Biochemist: The target is a bacterial DUF3224 domain-containing protein: MAIRATFEIEITPTEAVLPATGRFDFAKVWTGDIRGVSRGVMLSAGDPASGTAGYVALEVFEGTIGERSGTVAFQQLGTMDHGNQGLRYLVVPGSGTGDLVGAIGVLNLKVDSDSGIHSVVLELSSDR

The starting nanobody, numbered sequentially rather than by an antibody scheme, is: QVQLVETGGGLVQPGGSLRLSCAASGFTGTILRDGWARQVPGKGLEWVSYIFGSGRTNYQDSVKGRFTISRDNAKSTVYLQMNSLKPEDTAVYYCATLLSPPGTPFVDYSWGQGTQVTVSS

Co-folded model of the target and the binder:
Amino acid sequence: MAIRATFEIEITPTEAVLPATGRFDFAKVWTGDIRGVSRGVMLSAGDPASGTAGYVALEVFEGTIGERSGTVAFQQLGTMDHGNQGLRYLVVPGSGTGDLVGAIGVLNLKVDSDSGIHSVVLELSSDR
Amino acid sequence: QVQLVETGGGLVQPGGSLRLSCAASGFTGTILRDGWARQVPGKGLEWVSYIFGSGRTNYQDSVKGRFTISRDNAKSTVYLQMNSLKPEDTAVYYCATLLSPPGTPFVDYSWGQGTQVTVSS
């Protein structure tokens, strides 16, 4: 069964951890088959406006995914090289609590070019 | 290339008012939030107010009730209405815009060159 959701995001630039990098703290409100909130940090380098940049992010979600309630972490590795984008957006293995214990999977994120809407399809797996 | 231009600064007496404007040009993508920060003499850069893409606002405690942030999306302009100004509001005020290039989860921000606000009797 496909797990589909959207999220609203609020991002706050925060003091950089390292020279020549950026730090952004963020909060998401998820609606759809993923329902809840997450908070996280993005660390970045490069210049996305010029088409070459990268980031990593870590966030903790609290809420419900499908019928499973608990907490779980997500991790991201975003790349852009001369405008060519790549994204790995993963459930962090071993991070689940409650009904999310043992959750693993891949989040497929699309950001609409016009509206900016963040849409996610989660491919959730289980080792059970 | 994003350009941000602040206007509306100046010299004003305590209790007076000023309205800062920040006009954005030369960008494509989504504005995730606009904001104002200030450089107070002898101190570091501190945030003053933000308005998110949703319209939600946030204010530093010292300016709540005196300052109002707003945005005109048709003009790509964000405003800061500053009332009941105090000497401690004296600073260079910078607008900042957090952007997302079209269709990406990336973020970037741009700063204006600043406008001086001086509150002095």

Structural biologist: Every structure and outcome here is computed, and none is measured.

Biochemist: What does p.Phe106Trp/p.Tyr109Gln do in the binder's CDR3?

Structural biologist: It is predicted to be very harmful, leaving no reliable pose. Phe106 originally nestles among target Pro48, Ala53, Gly54, Tyr55, Gly78, Thr79 and Met80, while Tyr109 touches target Pro13 and Phe24. Tryptophan may be too bulky, or glutamine too polar.

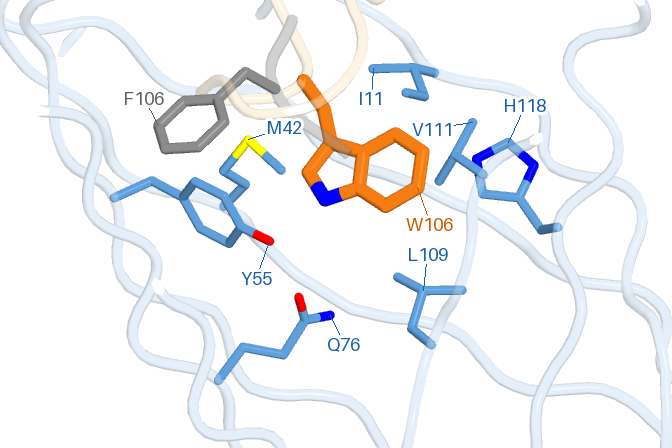
The p.Phe106Trp swap, overlaid on the earlier pose near target Tyr55 and Leu109, with the old side chain gray, the new orange and target residues blue. Here and below, any dashes link polar atoms that lie close in one sampled model; the text goes by what most predictions agree on, which may be fewer bonds.

Biochemist: And p.Thr104Gln/p.Phe106Leu, in the same loop?

Structural biologist: Predicted binding is much weaker, with no dependable placement. Thr104 normally rests against target Met80 and Gln85. Lengthening it while removing the aromatic ring at 106 may spoil two neighboring fits.

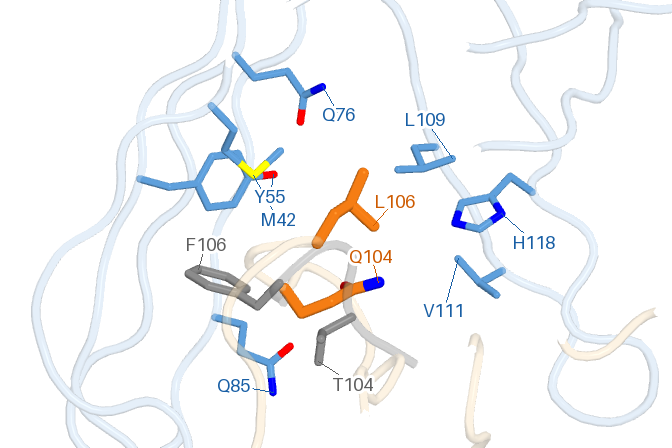
The p.Thr104Gln/p.Phe106Leu swaps near target Tyr55, Gln85 and Val111.

Biochemist: What about p.Thr104Ile alone?

Structural biologist: That is predicted to impair binding severely, and the pose becomes uncertain. Isoleucine keeps threonine's branching but replaces its hydroxyl with more hydrocarbon, so small size or polarity may matter beside target Met80 and Gln85.

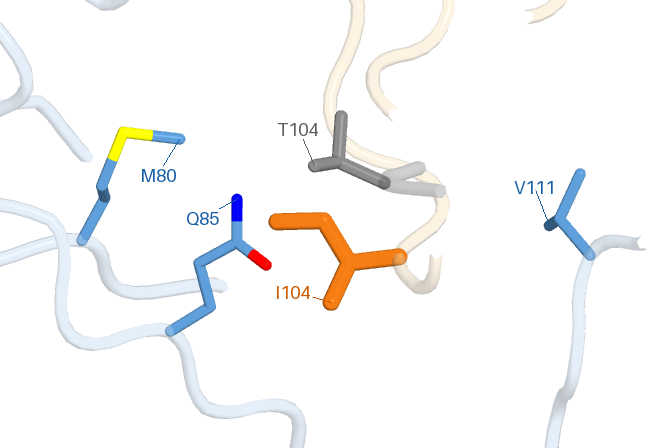
The p.Thr104Ile swap near target Met80, Gln85 and Val111.

Biochemist: How does p.Thr30Ser/p.Phe52Asn fare, in CDR1 and CDR2?

Structural biologist: It is predicted to be highly harmful, and no convincing pose emerges. Thr30 only grazes target Gly116, whereas Phe52 lies against target Glu10. Losing that ring is the likelier cause, though neither swap is isolated.

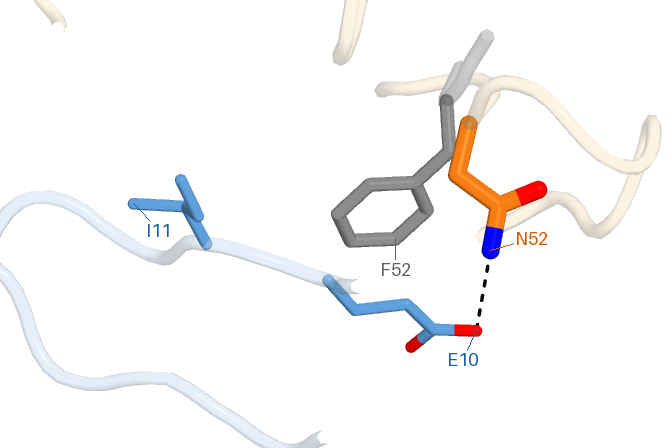
The p.Phe52Asn swap near target Glu10 and Ile11.

Biochemist: What happens with p.Arg56Lys/p.Asp108Glu?

Structural biologist: Predicted binding is far weaker, without a trustworthy pose. Arg56 in CDR2 forms a salt bridge with target Glu10, and Asp108 in CDR3 sits near the like-charged target Asp47. Lysine may bridge less well, or glutamate may bring the negative charges closer.

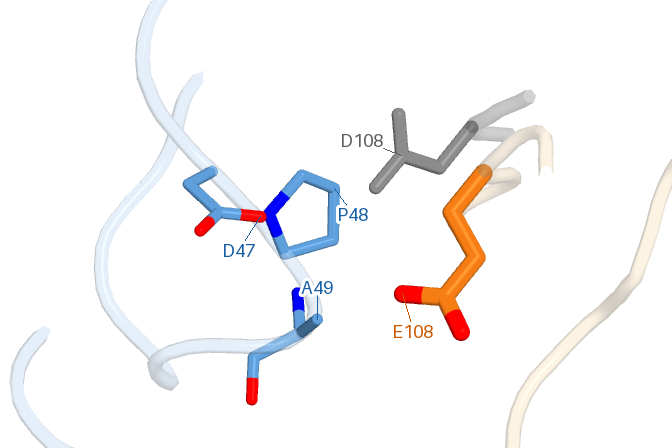
The p.Asp108Glu swap near target Asp47, Pro48 and Ala49.

Biochemist: And p.Arg33Met/p.Asp108Ser?

Structural biologist: This mutant is predicted to improve binding and becomes the best design so far. Ser108 still touches target Pro48, presumably without repelling Asp47. In CDR1, Met33 gives up arginine's hydrogen bond to target Thr12 but stays against Pro13. Binder Tyr50, Ser54 and Pro102 gain contacts with target Pro13, Glu10 and Ser113, respectively. Either swap could be responsible.

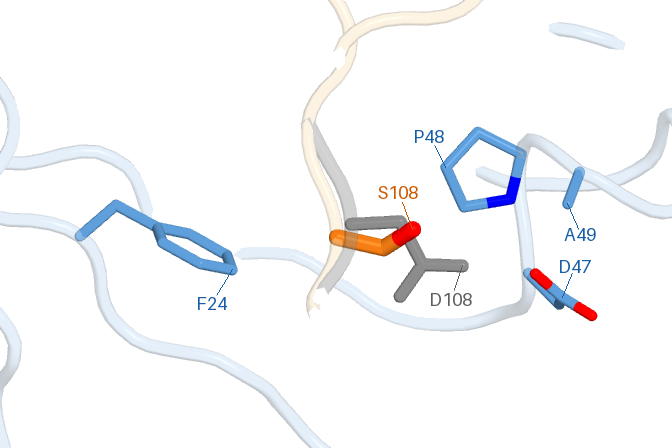
The p.Asp108Ser swap near target Phe24, Asp47 and Pro48.

Biochemist: Building on that, what does p.Thr104Asn/p.Phe106Leu do?

Structural biologist: It is predicted to be strongly harmful. Asn104 keeps threonine's partners, but Leu106 reaches only target Ala53, Tyr55 and Met80, suggesting an underfilled pocket. Binder Tyr50, Pro101 and Pro105 also lose contacts.

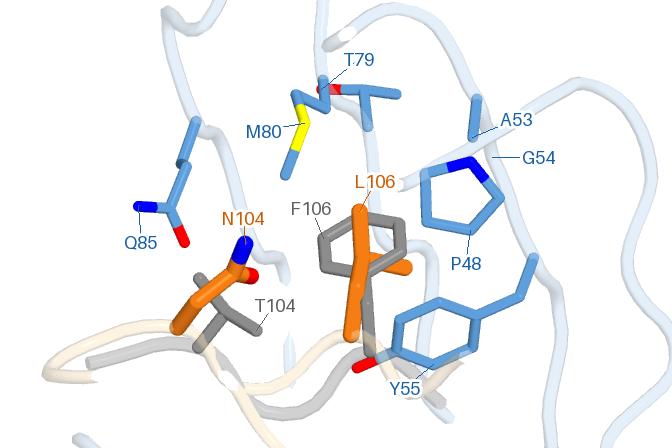
The p.Thr104Asn/p.Phe106Leu swaps near target Tyr55, Met80 and Gln85.

Biochemist: How about p.Ser54Asp/p.Gly103Ser?

Structural biologist: Much weaker binding is predicted. In CDR2, Asp54 loses serine's hydrogen bond to target Glu10, plausibly through charge repulsion. In CDR3, Ser103 makes a backbone hydrogen bond to target Gln85, which glycine only brushed, but binder Thr104 loses both its partners and Pro105 leaves target Val111.

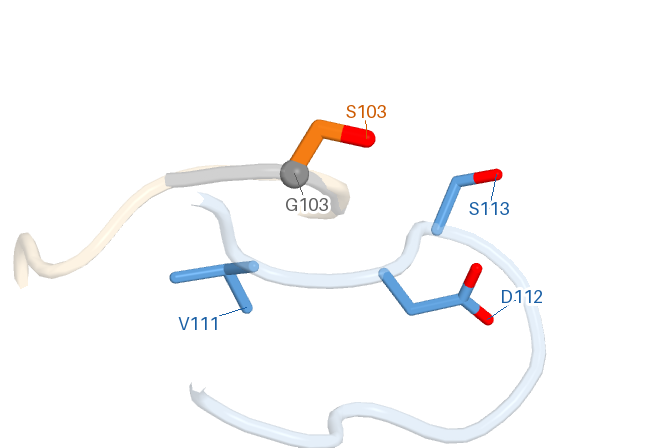
The p.Gly103Ser swap near target Val111, Asp112 and Ser113.

Biochemist: What comes of p.Phe106Met/p.Ser108Pro?

Structural biologist: The pair is predicted to impair binding greatly, and no pose is reliable. Methionine lacks the flat ring that fits against target Tyr55, while proline could distort the loop beside target Pro48.

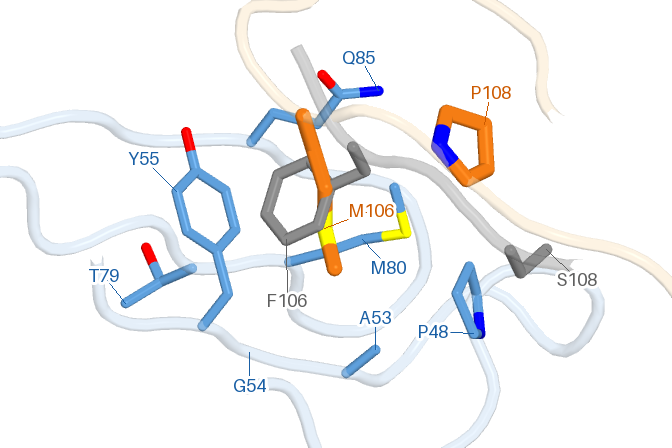
The p.Phe106Met/p.Ser108Pro swaps near target Pro48, Tyr55 and Met80.

Biochemist: And p.Leu98Lys/p.Ser108Ala?

Structural biologist: Predicted binding drops sharply, leaving the placement uncertain. Leu98 in CDR3 contacts target Ile11 and Phe24, a greasy patch where burying lysine's charge would be costly. Alanine also removes the hydroxyl at 108, so the blame may be shared.

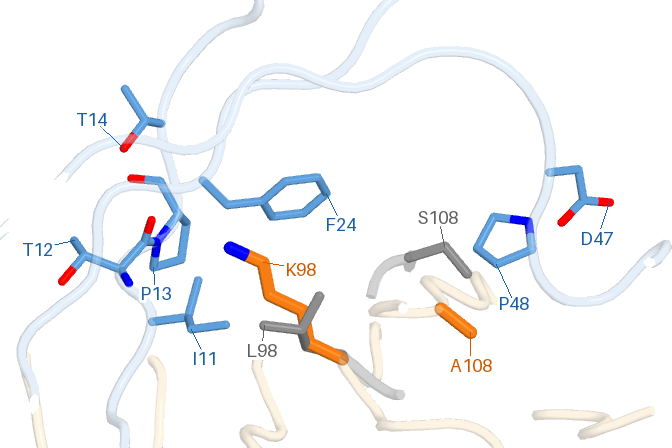
The p.Leu98Lys/p.Ser108Ala swaps, overlaid on the earlier pose near target Ile11, Phe24 and Pro48.

Biochemist: What does p.Thr30Ile do?

Structural biologist: It is predicted to be harmless, with no clear gain. Isoleucine settles against target Gly116, which threonine merely skims, but this contact seems to count for little. The swap is not kept.

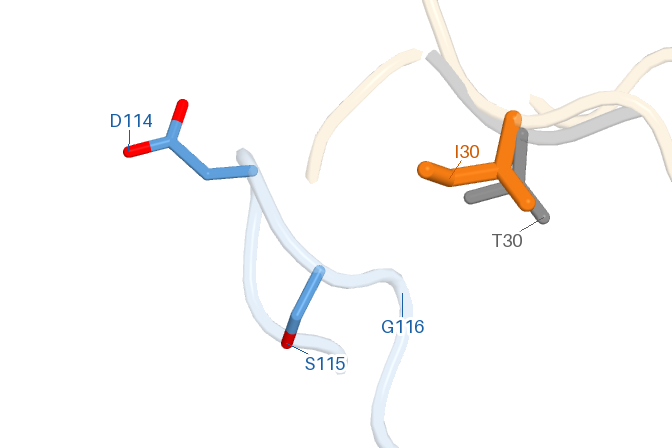
The p.Thr30Ile swap near target Asp114, Ser115 and Gly116.

Biochemist: And p.Thr104Gln by itself?

Structural biologist: Predicted binding is weaker. Glutamine keeps target Gln85 but loses Met80, while binder Pro101 and Pro105 lose target Pro48 and Leu109, respectively. Since both polar and greasy replacements do worse, threonine's compact shape probably matters.

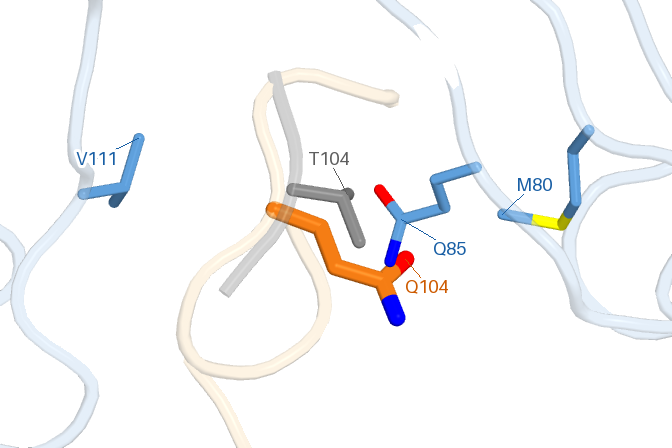
The p.Thr104Gln swap near target Met80, Gln85 and Val111.

Biochemist: How does p.Tyr109Leu fare?

Structural biologist: It is predicted to be helpful, giving a new best design so far. Tyrosine at this stage touches target Phe24; leucine instead meets Pro13, whose nonpolar ring may suit it. Binder Tyr50 gains target Thr12, but Ser54 loses its hydrogen bond and Val107 leaves target Ile11, so the contacts only partly explain the gain.

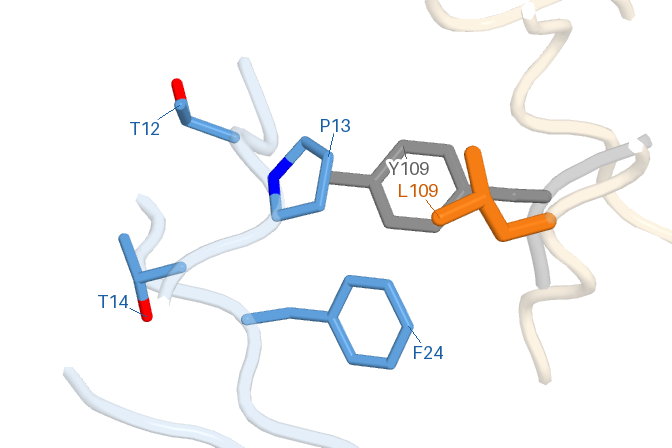
The p.Tyr109Leu swap near target Pro13 and Phe24.

Biochemist: With that included, what about p.Pro101Phe/p.Phe106Tyr?

Structural biologist: This mutant is predicted to impair binding. Phe101 adds target Ala49 to proline's contact with Pro48. Tyr106 hydrogen-bonds to the backbone of target Thr79 but loses Gly78, and binder Pro102 leaves target Ser113. The new contacts may not repay a shifted loop.

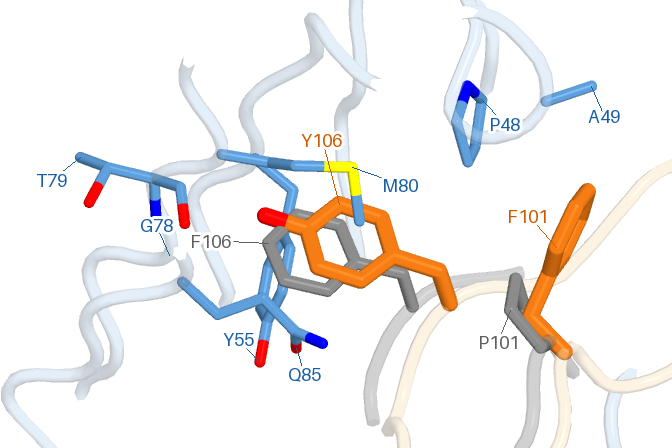
The p.Pro101Phe/p.Phe106Tyr swaps near target Pro48, Ala49 and Thr79.

Biochemist: And p.Phe106Ile alone?

Structural biologist: Weaker binding is predicted, even though binder Thr104 gains a hydrogen bond to target Gln85. Isoleucine retains target Pro48, Tyr55 and Met80 but misses Ala53, Gly54, Gly78 and Thr79. Being hydrophobic is apparently not enough without the ring's shape and reach.

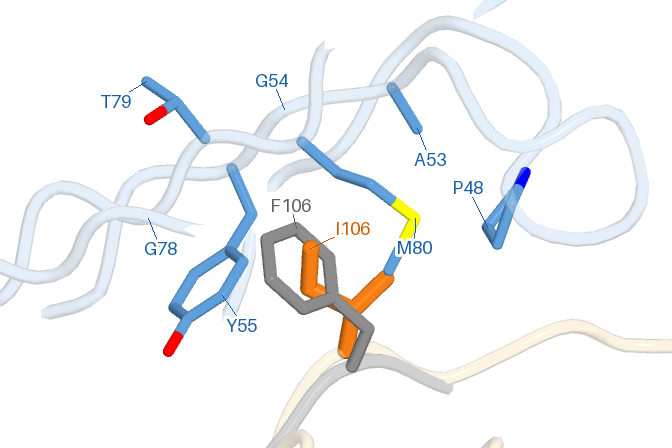
The p.Phe106Ile swap near target Pro48, Gly54, Tyr55 and Met80.

Biochemist: What does p.Thr30Ile do now that the binder carries Leu109?

Structural biologist: Predicted binding is essentially unchanged. Closer contact with target Gly116 again brings no clear benefit, and the best design so far stands.

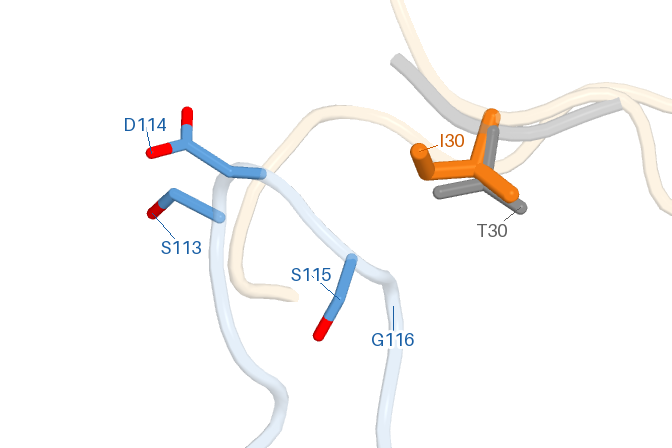
The p.Thr30Ile swap near target Ser113, Ser115 and Gly116.

Biochemist: How about p.Gly103Leu/p.Ser108His?

Structural biologist: It is predicted to be very harmful. Gly103 by now makes a backbone hydrogen bond to target Gln85, which leucine loses, while His108 keeps serine's contact with target Pro48. The loop may need glycine's flexibility, though histidine's bulk could contribute.

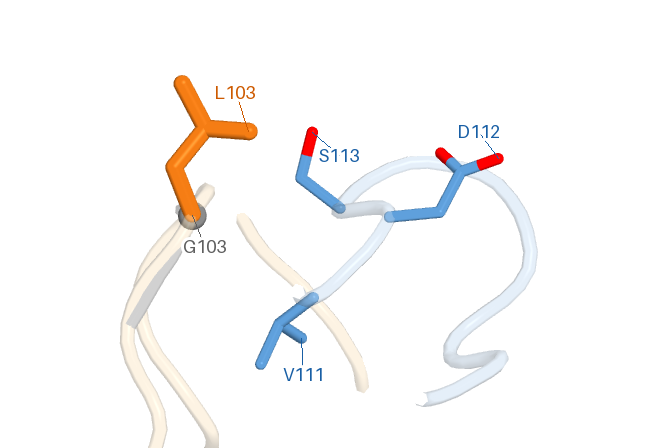
The p.Gly103Leu swap near target Val111, Asp112 and Ser113.

Biochemist: And p.Thr30Ile/p.Tyr50Leu?

Structural biologist: Predicted binding is stronger, and both swaps are kept. Ile30 again meets target Gly116, while Leu50 in CDR2 has only a glancing contact with target Thr12, less than tyrosine had. Since p.Thr30Ile alone is neutral, p.Tyr50Leu or the combination probably brings the gain, but the contacts do not explain it.

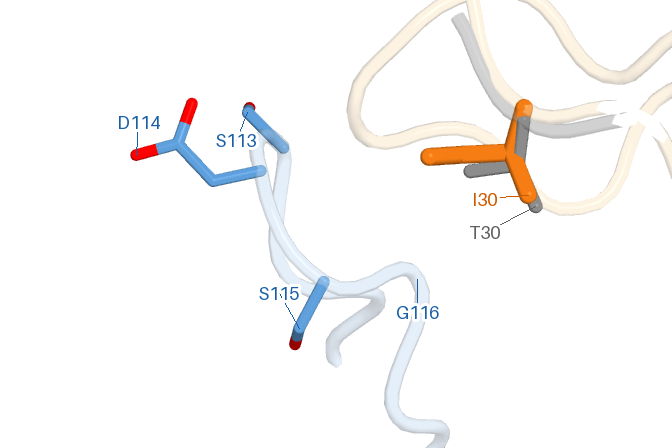
The p.Thr30Ile swap near target Asp114, Ser115 and Gly116.

Biochemist: Which design is best overall?

Structural biologist: The one carrying p.Thr30Ile/p.Arg33Met/p.Tyr50Leu/p.Asp108Ser/p.Tyr109Leu, with a confidently modelled interface and much stronger predicted binding than the start: QVQLVETGGGLVQPGGSLRLSCAASGFTGIILMDGWARQVPGKGLEWVSLIFGSGRTNYQDSVKGRFTISRDNAKSTVYLQMNSLKPEDTAVYYCATLLSPPGTPFVSLSWGQGTQVTVSS

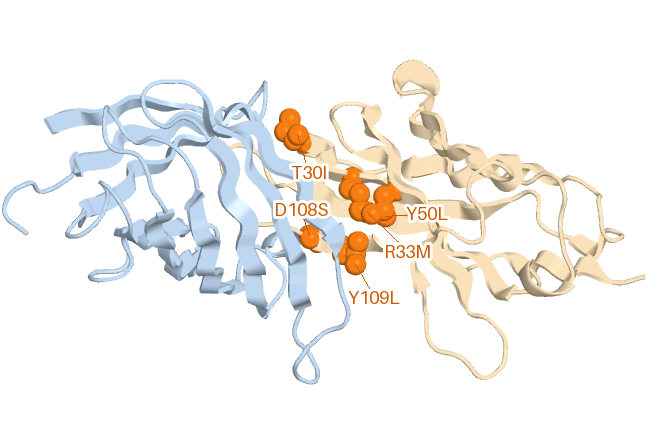
The final complex, with the target pale blue, the binder pale orange and side chains that differ from the start as orange spheres.

Biochemist: So what does this target want from a binder?

Structural biologist: The predictions favor a largely nonpolar CDR3, with Phe106 filling the pocket around target Tyr55 and Met80. Binder Pro105 covers target Tyr55, Leu109 and Val111, while flexible Gly103 and compact Thr104 meet target Gln85. Binder Leu98 and Val107 cover the patch around target Phe24, and Met33, Leu109 and framework Trp47 gather around target Pro13.

Near the target's acidic residues, they favor binder Phe52 and positively charged Arg56 against Glu10, and small, neutral Ser108, which ends up hydrogen-bonded to Asp47. The clearest things to avoid are losing the ring at binder position 106 and enlarging 104. Paired swaps also caution against side chains at 103, charge at 98, and acids at 54 or 108.